# Substitutions in a minibinder against a bacterial Lar protein

The target was a bacterial restriction alleviation protein of the Lar family, or possibly one domain of it, and the binder was a 90-residue miniprotein.

Target sequence: MDLKPICPVCGYSELPEPPYDEQGCASFEICPSCGTEFGYDDATKPAEQLRQAWLDRGAAWWSDRRRPPAGWSGSRQLEESGLLNPKS

Starting binder: GIRPRFNAANRHVTELTFRELDGYILVDAIDDKGDVYVFSLDIDKNDRISVTFYDSPSPVRIIKQSKVDDVYSVKFIVDGQYHKAVVRYD

Structure prediction before any mutation:
């Protein structure tokens, strides 16, 4: 059971709760890194499409209410997440 | 404005509408099985949430209701399935 508080779009790992709980209910959290609202944006578009849109925006930090961690880089976050592995 | 959200486990919501009325929010939802959910969220002066169902496919059991900042949420069970409604004011 993988209930990690990790954004499946961009790899941000400090979400306040998992995108979906163990009963399958969306958190409706908005990832501060990529701006994906879980249960809304990802209900109509696959994670890969949302990721590409974020990359097209320069992998920029989305939130204006939370600051990125020190030294944060969206491209490094995504690379370290393993989401770009070829087996998907 | 407000941004209502509604989700059910193993269900996709196909229609979601809401209206802000005097002191409460009416929510109308239809899922991909055609099940209809009509309910109100009444938020009192102490930020407590009261939920009233007017229509649902089966009896509703409220599991949890909460308010954190401008985010109001209700988790409930209908027909053995967990559902969650969230209203965000911003």
């Amino acid at each position: 059971m993988d209930l990690k508080p990790i954004c499946p779009v961009c790899g941000y790992s400090e979400l306040p709760e998992p995108p979906y709980d163990e009963q399958g209910c969306a958190s409706f959290e908005i990832c501060p890194s990529c701006g994906t609202e879980f249960g809304y944006d990802d209900a109509t578009k696959p994670a890969e499409q949302l990721r590409q849109a974020w990359l097209d925006r320069g992998a920029a930090w989305w939130s204006d209410r939370r600051r990125p961690p020190a030294g944060w880089s969206g491209s490094r976050q995504l690379e370290e997440s393993g989401l770009l592995n070829p087996k998907s | 404005g407000i941004r209502p959200r509604f989700n059910a486990a193993n269900r996709h919501v196909t229609e979601l509408t809401f209206r802000e009325l005097d002191g409460y929010i009416l929510v109308d939802a239809i899922d991909d099985k055609g099940d209809v959910y009509v309910f109100s969220l009444d938020i009192d002066k102490n930020d407590r949430i009261s939920v009233t169902f007017y229509d649902s496919p089966s009896p509703v059991r409220i599991i949890k209701q909460s308010k954190v900042d401008d985010v109001y949420s209700v988790k409930f069970i209908v027909d053995g399935q967990y559902h969650k409604a969230v209203v965000r004011y911003d």

The target's site comprised loop residues Glu17, Asp21, Gln23 to Ser27, Gly39 and Tyr40, strand residues Phe28 to Ile30 and Glu37, and helical Ala43. All structures and binding changes here came from a computer's assessment of predicted interfaces, not from measurement.

Each round compared one substitution in the binder with the parent, meaning the best design so far. The starting binder had no reliably modelled position on the target.

## Round 1: binder Lys75

Tryptophan in place of Lys75, on strand 7, left predicted binding essentially unchanged. A large aromatic replaced a flexible positive side chain, but neither version docked convincingly, so the parent stayed.

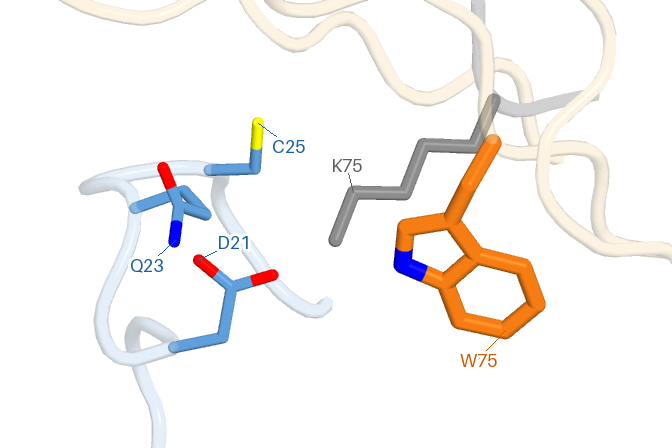
Tryptophan in place of Lys75 near target Asp21, Gln23 and Cys25, with the old side chain gray, the new one orange and target residues blue. Only one of the repeated predictions is pictured each time, with dashes for its possible hydrogen bonds; the discussion ignores those that don't recur across predictions.

## Round 2: binder Asn7

With tryptophan in place of Asn7, on strand 1, predicted binding held roughly level. The extra hydrophobic surface brought no dependable binding mode, and asparagine remained.

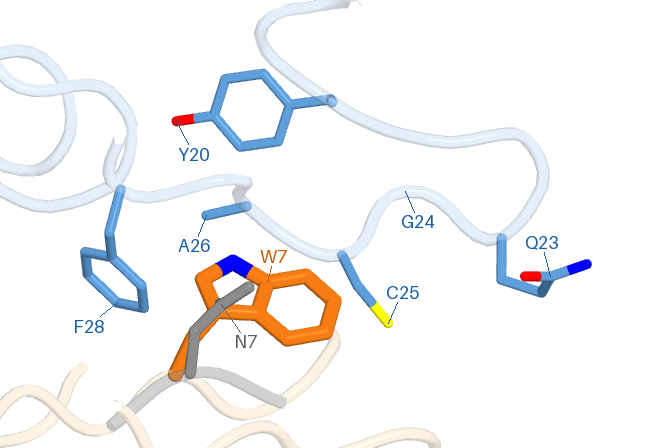
Tryptophan in place of Asn7, with target Tyr20, Gln23 to Ala26 and Phe28.

## Round 3: binder Asn7

Lysine in place of Asn7 was predicted to diminish binding and was dropped. It traded a short neutral amide for a long cation, but with both placements uncertain, no particular contact could be blamed.

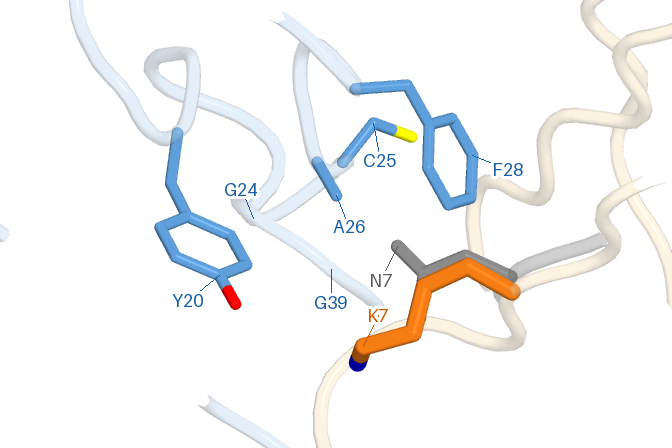
Lysine in place of Asn7, with target Gly24 to Ala26, Phe28 and Gly39.

## Round 4: binder Asn7

Valine in place of Asn7 diminished predicted binding. Valine generally suits strands but has no hydrogen-bonding side chain. Whether that mattered was unclear, since the docking remained unresolved, and the parent was kept.

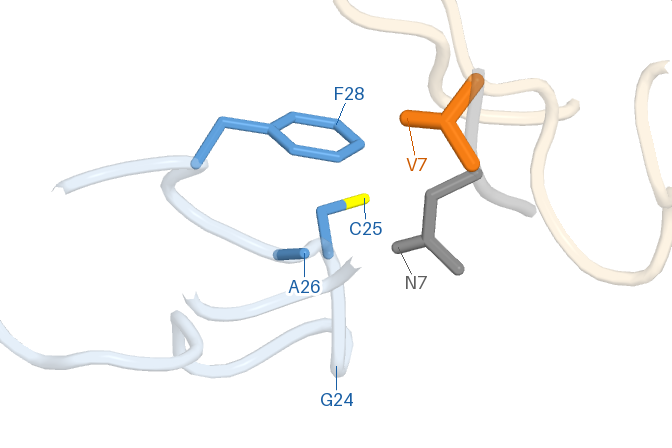
Valine in place of Asn7, with target Gly24 to Ala26 and Phe28.

## Round 5: binder Arg5

Putting lysine in place of Arg5, on strand 1, was predicted to diminish binding, so arginine stayed. The positive charge survived, but the flat guanidinium group, with its wider hydrogen-bonding options, did not. Charge alone seemed insufficient, though neither complex was trustworthy enough to show why.

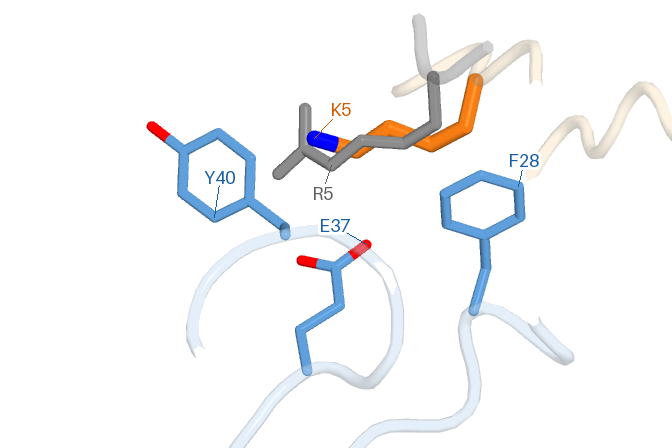
Lysine in place of Arg5, with target Phe28, Glu37 and Tyr40.

## Round 6: binder Asp90

Asparagine in place of Asp90, at the end of strand 8, made little difference to predicted binding. Neutralizing this side chain did not settle the binder onto the target, and the substitution was set aside.

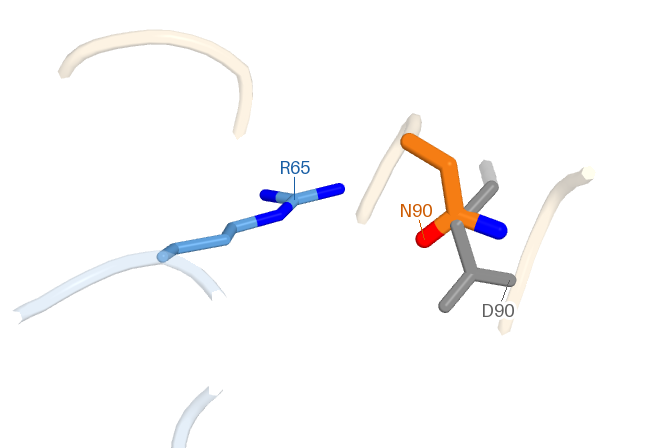
Asparagine in place of Asp90, with target Arg65.

## Round 7: binder Arg5

Predicted binding diminished with phenylalanine in place of Arg5. The placement was still doubtful, but lysine had offered charge and phenylalanine a flat surface, and neither matched the parent. Arginine, which was retained, may have been useful for combining both.

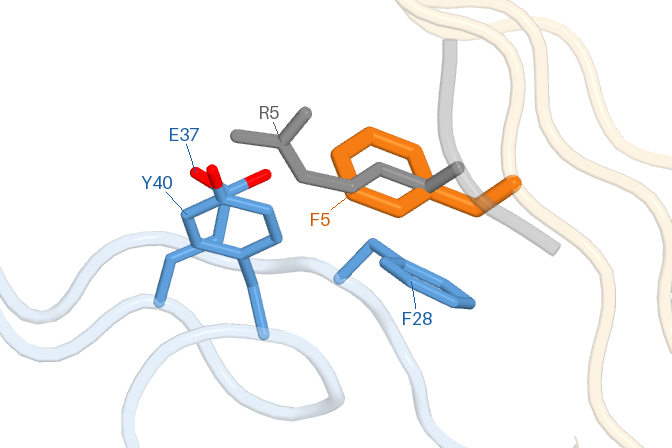
Phenylalanine in place of Arg5, with target Phe28, Glu37 and Tyr40.

## Round 8: binder Asn7

Arginine in place of Asn7 was predicted to diminish binding and was discarded. No credible interface emerged to explain it. Both cations had now fared poorly here, but so had neutral valine, while bulky tryptophan was tolerated. Neither charge nor size accounted for the whole series.

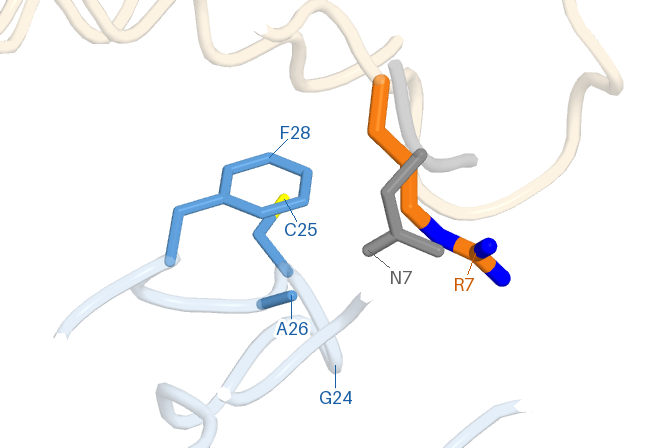
Arginine in place of Asn7, with target Gly24 to Ala26 and Phe28.

## Round 9: binder Lys84

For leucine in place of Lys84, on strand 8, the prediction was diminished binding. Leucine kept a hydrocarbon surface but lost lysine's reach and charged amine. Without reliable docking, the cause stayed open, and lysine remained.

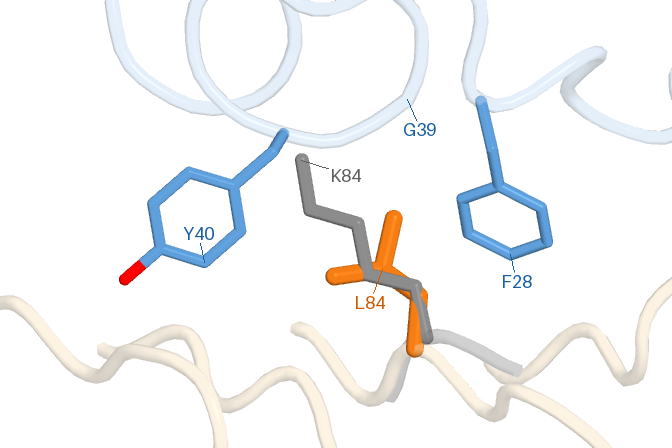
Leucine in place of Lys84, with the old binder overlaid on the new pose and target Phe28, Gly39 and Tyr40.

## Round 10: binder Asp90

Glutamate in place of Asp90 left predicted binding about where it was. Lengthening the acid resolved the binding mode no better than neutralizing it had, so the parent stood.

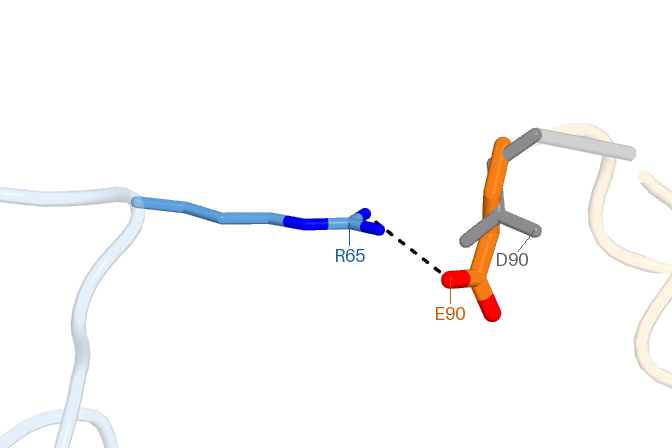
Glutamate in place of Asp90, with the old binder overlaid on the new pose and target Arg65.

## Round 11: binder Val78

Glutamine in place of Val78, on strand 7, was predicted to boost binding greatly, and this design became the parent. The binder now took up a well-defined position, yet Gln78 made no consistent contact with the target. Replacing a branched hydrophobic residue with a polar one may have altered the binder's own modelled structure or disfavored a competing orientation. Direct contacts did not explain the gain.

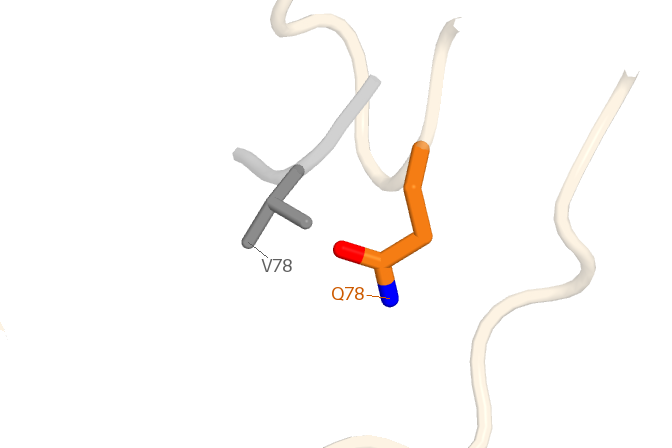
Glutamine in place of Val78, with no target residue close enough to draw.

## Round 12: binder Pro4

A boost in binding was predicted for valine in place of Pro4, on strand 1, and it was carried forward. Neither residue steadily touched the target, and binder Arg3 actually lost its salt bridge with target Glu37. Proline lacks a backbone NH and often disrupts sheets, so valine plausibly made a more regular strand.

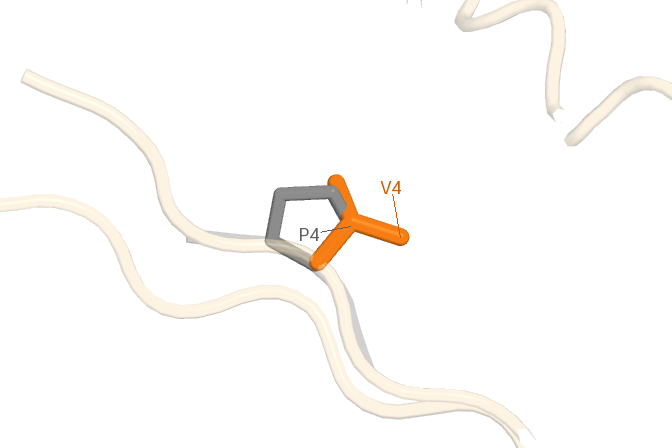
Valine in place of Pro4, with no target residue close enough to draw.

## Round 13: binder Arg88

Glutamine in place of Arg88, on strand 8, was predicted to diminish binding. Arginine had hydrogen-bonded to the backbone of target Phe28 and packed against Ile30, whereas glutamine only grazed target Arg65. The shorter side chain apparently could not do the same job. Binder Arg3 regained its salt bridge with target Glu37, but the variant still fell short and was dropped.

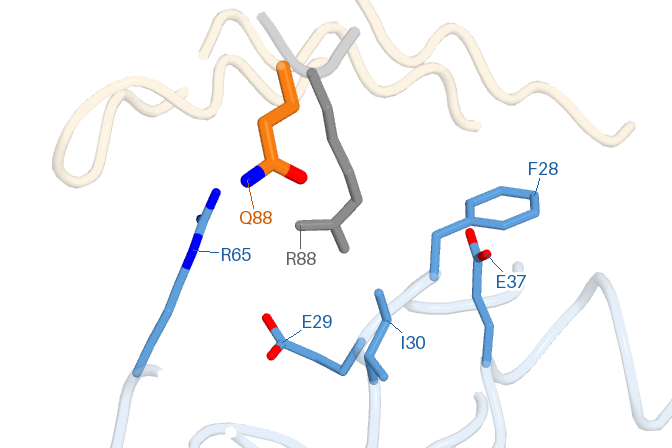
Glutamine in place of Arg88, with target Phe28 to Ile30, Glu37 and Arg65.

## Round 14: binder Asp42

With glutamate in place of Asp42, on strand 4, predicted binding barely moved. Neither acid had a lasting contact with the target, so the extra methylene presumably had little to affect. The parent was unchanged.

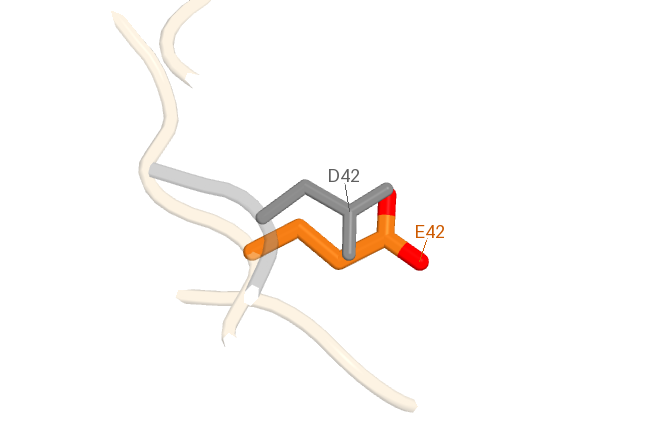
Glutamate in place of Asp42, with no target residue close enough to draw.

## Round 15: binder Asp32

Asparagine in place of Asp32, in a loop, boosted predicted binding and gave the next parent. Neither side chain engaged the target consistently, but contacts shifted elsewhere. Binder Arg88 gained a salt bridge with target Glu37, and binder Asn7 moved its hydrogen bond from the backbone of target Ala26 to that of Gly39. Removing a negative charge may have eased the approach to an acidic site, or adjusted the loop.

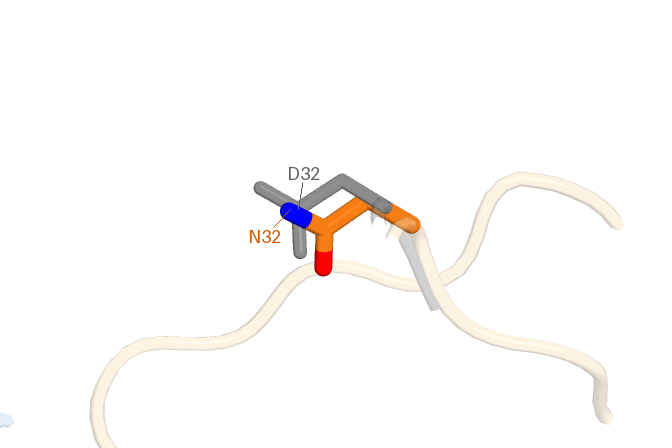
Asparagine in place of Asp32, with no target residue close enough to draw.

## Round 16: binder His12

Tryptophan in place of His12, in a loop, was predicted to diminish binding and was not kept. Both rings rested against target Ala43. However, binder Lys84 lost its hydrogen bond to the backbone of target Ser27, and binder Arg88 lost its salt bridge with Glu37. The larger ring may have nudged the binder away from those partners.

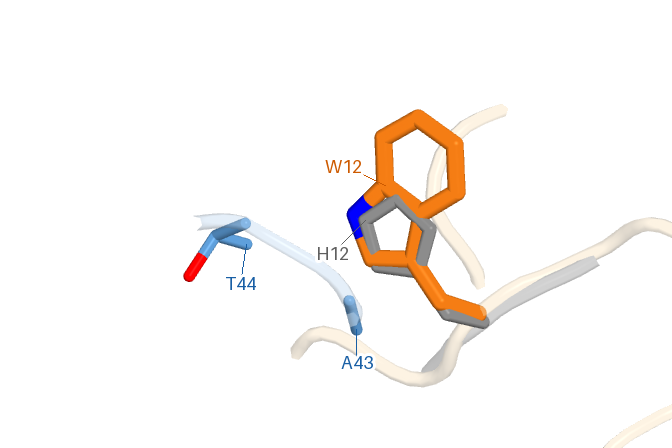
Tryptophan in place of His12, with target Ala43 and Thr44.

## Round 17: binder Arg88

Alanine in place of Arg88 diminished predicted binding, so arginine stayed. The methyl group kept none of arginine's contacts with target Phe28, Ile30 and Glu37, probably for want of reach and charge. Binder Arg3 packed against Glu37 and formed a salt bridge with it instead. Meanwhile, binder Asn7 switched its hydrogen bond from the backbone of target Gly39 to that of Gly24, and binder Ala9 stopped packing against Gly24.

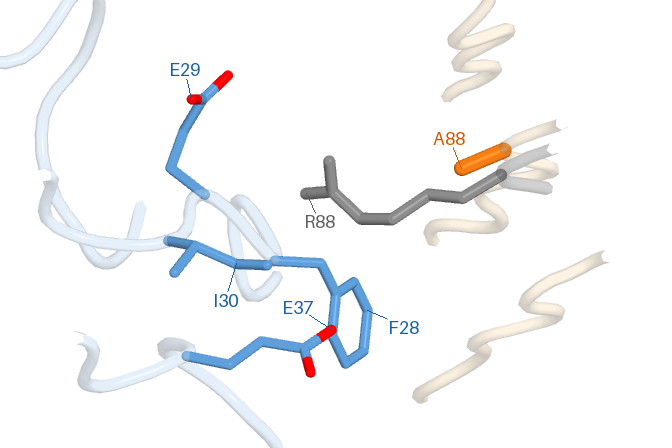
Alanine in place of Arg88, with target Phe28 to Ile30 and Glu37.

## Round 18: binder Arg88

Glutamine in place of Arg88, now on the Asn32 parent, was predicted to diminish binding sharply and was rejected. Gln88 held no stable target contact. Binder Arg3 took over the hydrogen bond to target Phe28's backbone and packed against Ile30 and Glu37, but binder Lys84 lost its bond to target Ser27.

The penalty exceeded that in round 13, perhaps because Arg88 now also had a salt bridge to lose. Alanine lost that bridge too and cost less, however, so the disturbance at Lys84 may have contributed.

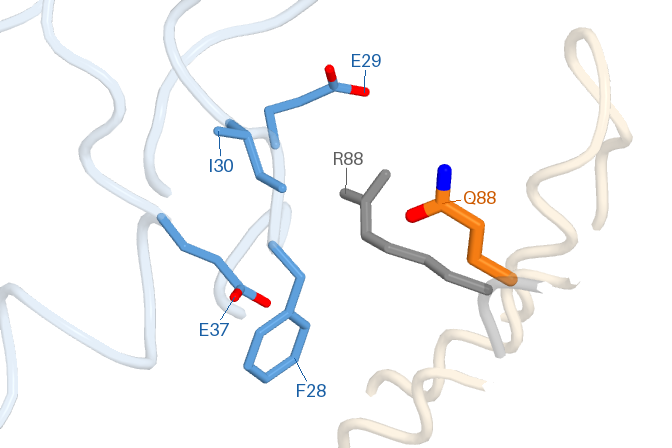
Glutamine in place of Arg88, with target Phe28 to Ile30 and Glu37.

## What the predictions favored

The best design came from round 15 and carried Val4, Asn32 and Gln78. It had a confidently modelled interface and was predicted to bind far better than the start.

Final binder: GIRVRFNAANRHVTELTFRELDGYILVDAIDNKGDVYVFSLDIDKNDRISVTFYDSPSPVRIIKQSKVDDVYSVKFIQDGQYHKAVVRYD

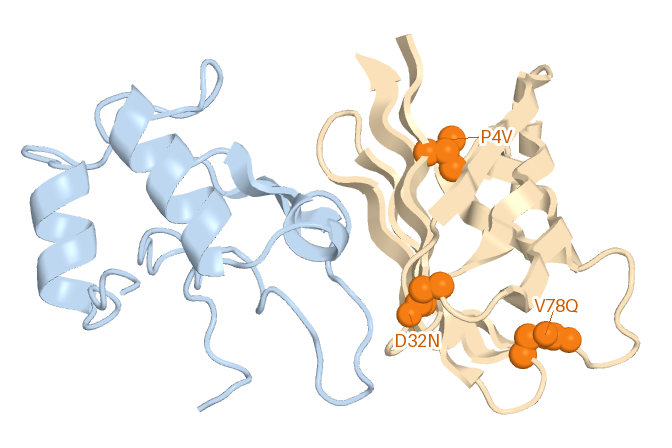
The final complex, with the target pale blue, the binder pale orange and side chains differing from the start as orange spheres.

None of the retained substitutions made steady target contact, so their benefit was probably indirect. The predictions favored a strand-friendly valine at binder position 4 and neutral amides at 32 and 78.

The interface itself rested largely on long, positive binder side chains, whose stems could pack while their tips met acids or backbone carbonyls. Arg5 lay against target Phe28, Glu37 and Tyr40 and formed a salt bridge with Glu37. Arg88 shared that acid, packed against Ile30 and hydrogen-bonded to Phe28's backbone. Lys84 contacted target Cys25 and Phe28 while bonding to the backbone of Ala26 and Ser27. Lys75 paired with target Asp21, hydrogen-bonded to Gln23 and touched Cys25, although its only substitution, tested before the docking settled, was neutral.

Target Phe28 was the packing hub, also met by binder Val86 and Asn7, whose small amide suited a hydrogen bond to Gly39's backbone. Along the target loop, binder Ala9 packed against Gly24 and Cys25, Asn10 bonded to the backbone of Gln23 and Gly24, and Tyr82 rested on Gln23. Binder His12 covered target Ala43.

Overall, the predictions favored arginine at binder positions 5 and 88, lysine at 84, asparagine at 7 and a modest ring at 12. They argued against shorter, neutral residues at 88 and tryptophan at 12. More tentatively, given the uncertain early complexes, they also disfavored lysine or phenylalanine at 5, leucine at 84, and valine or a positive side chain at 7.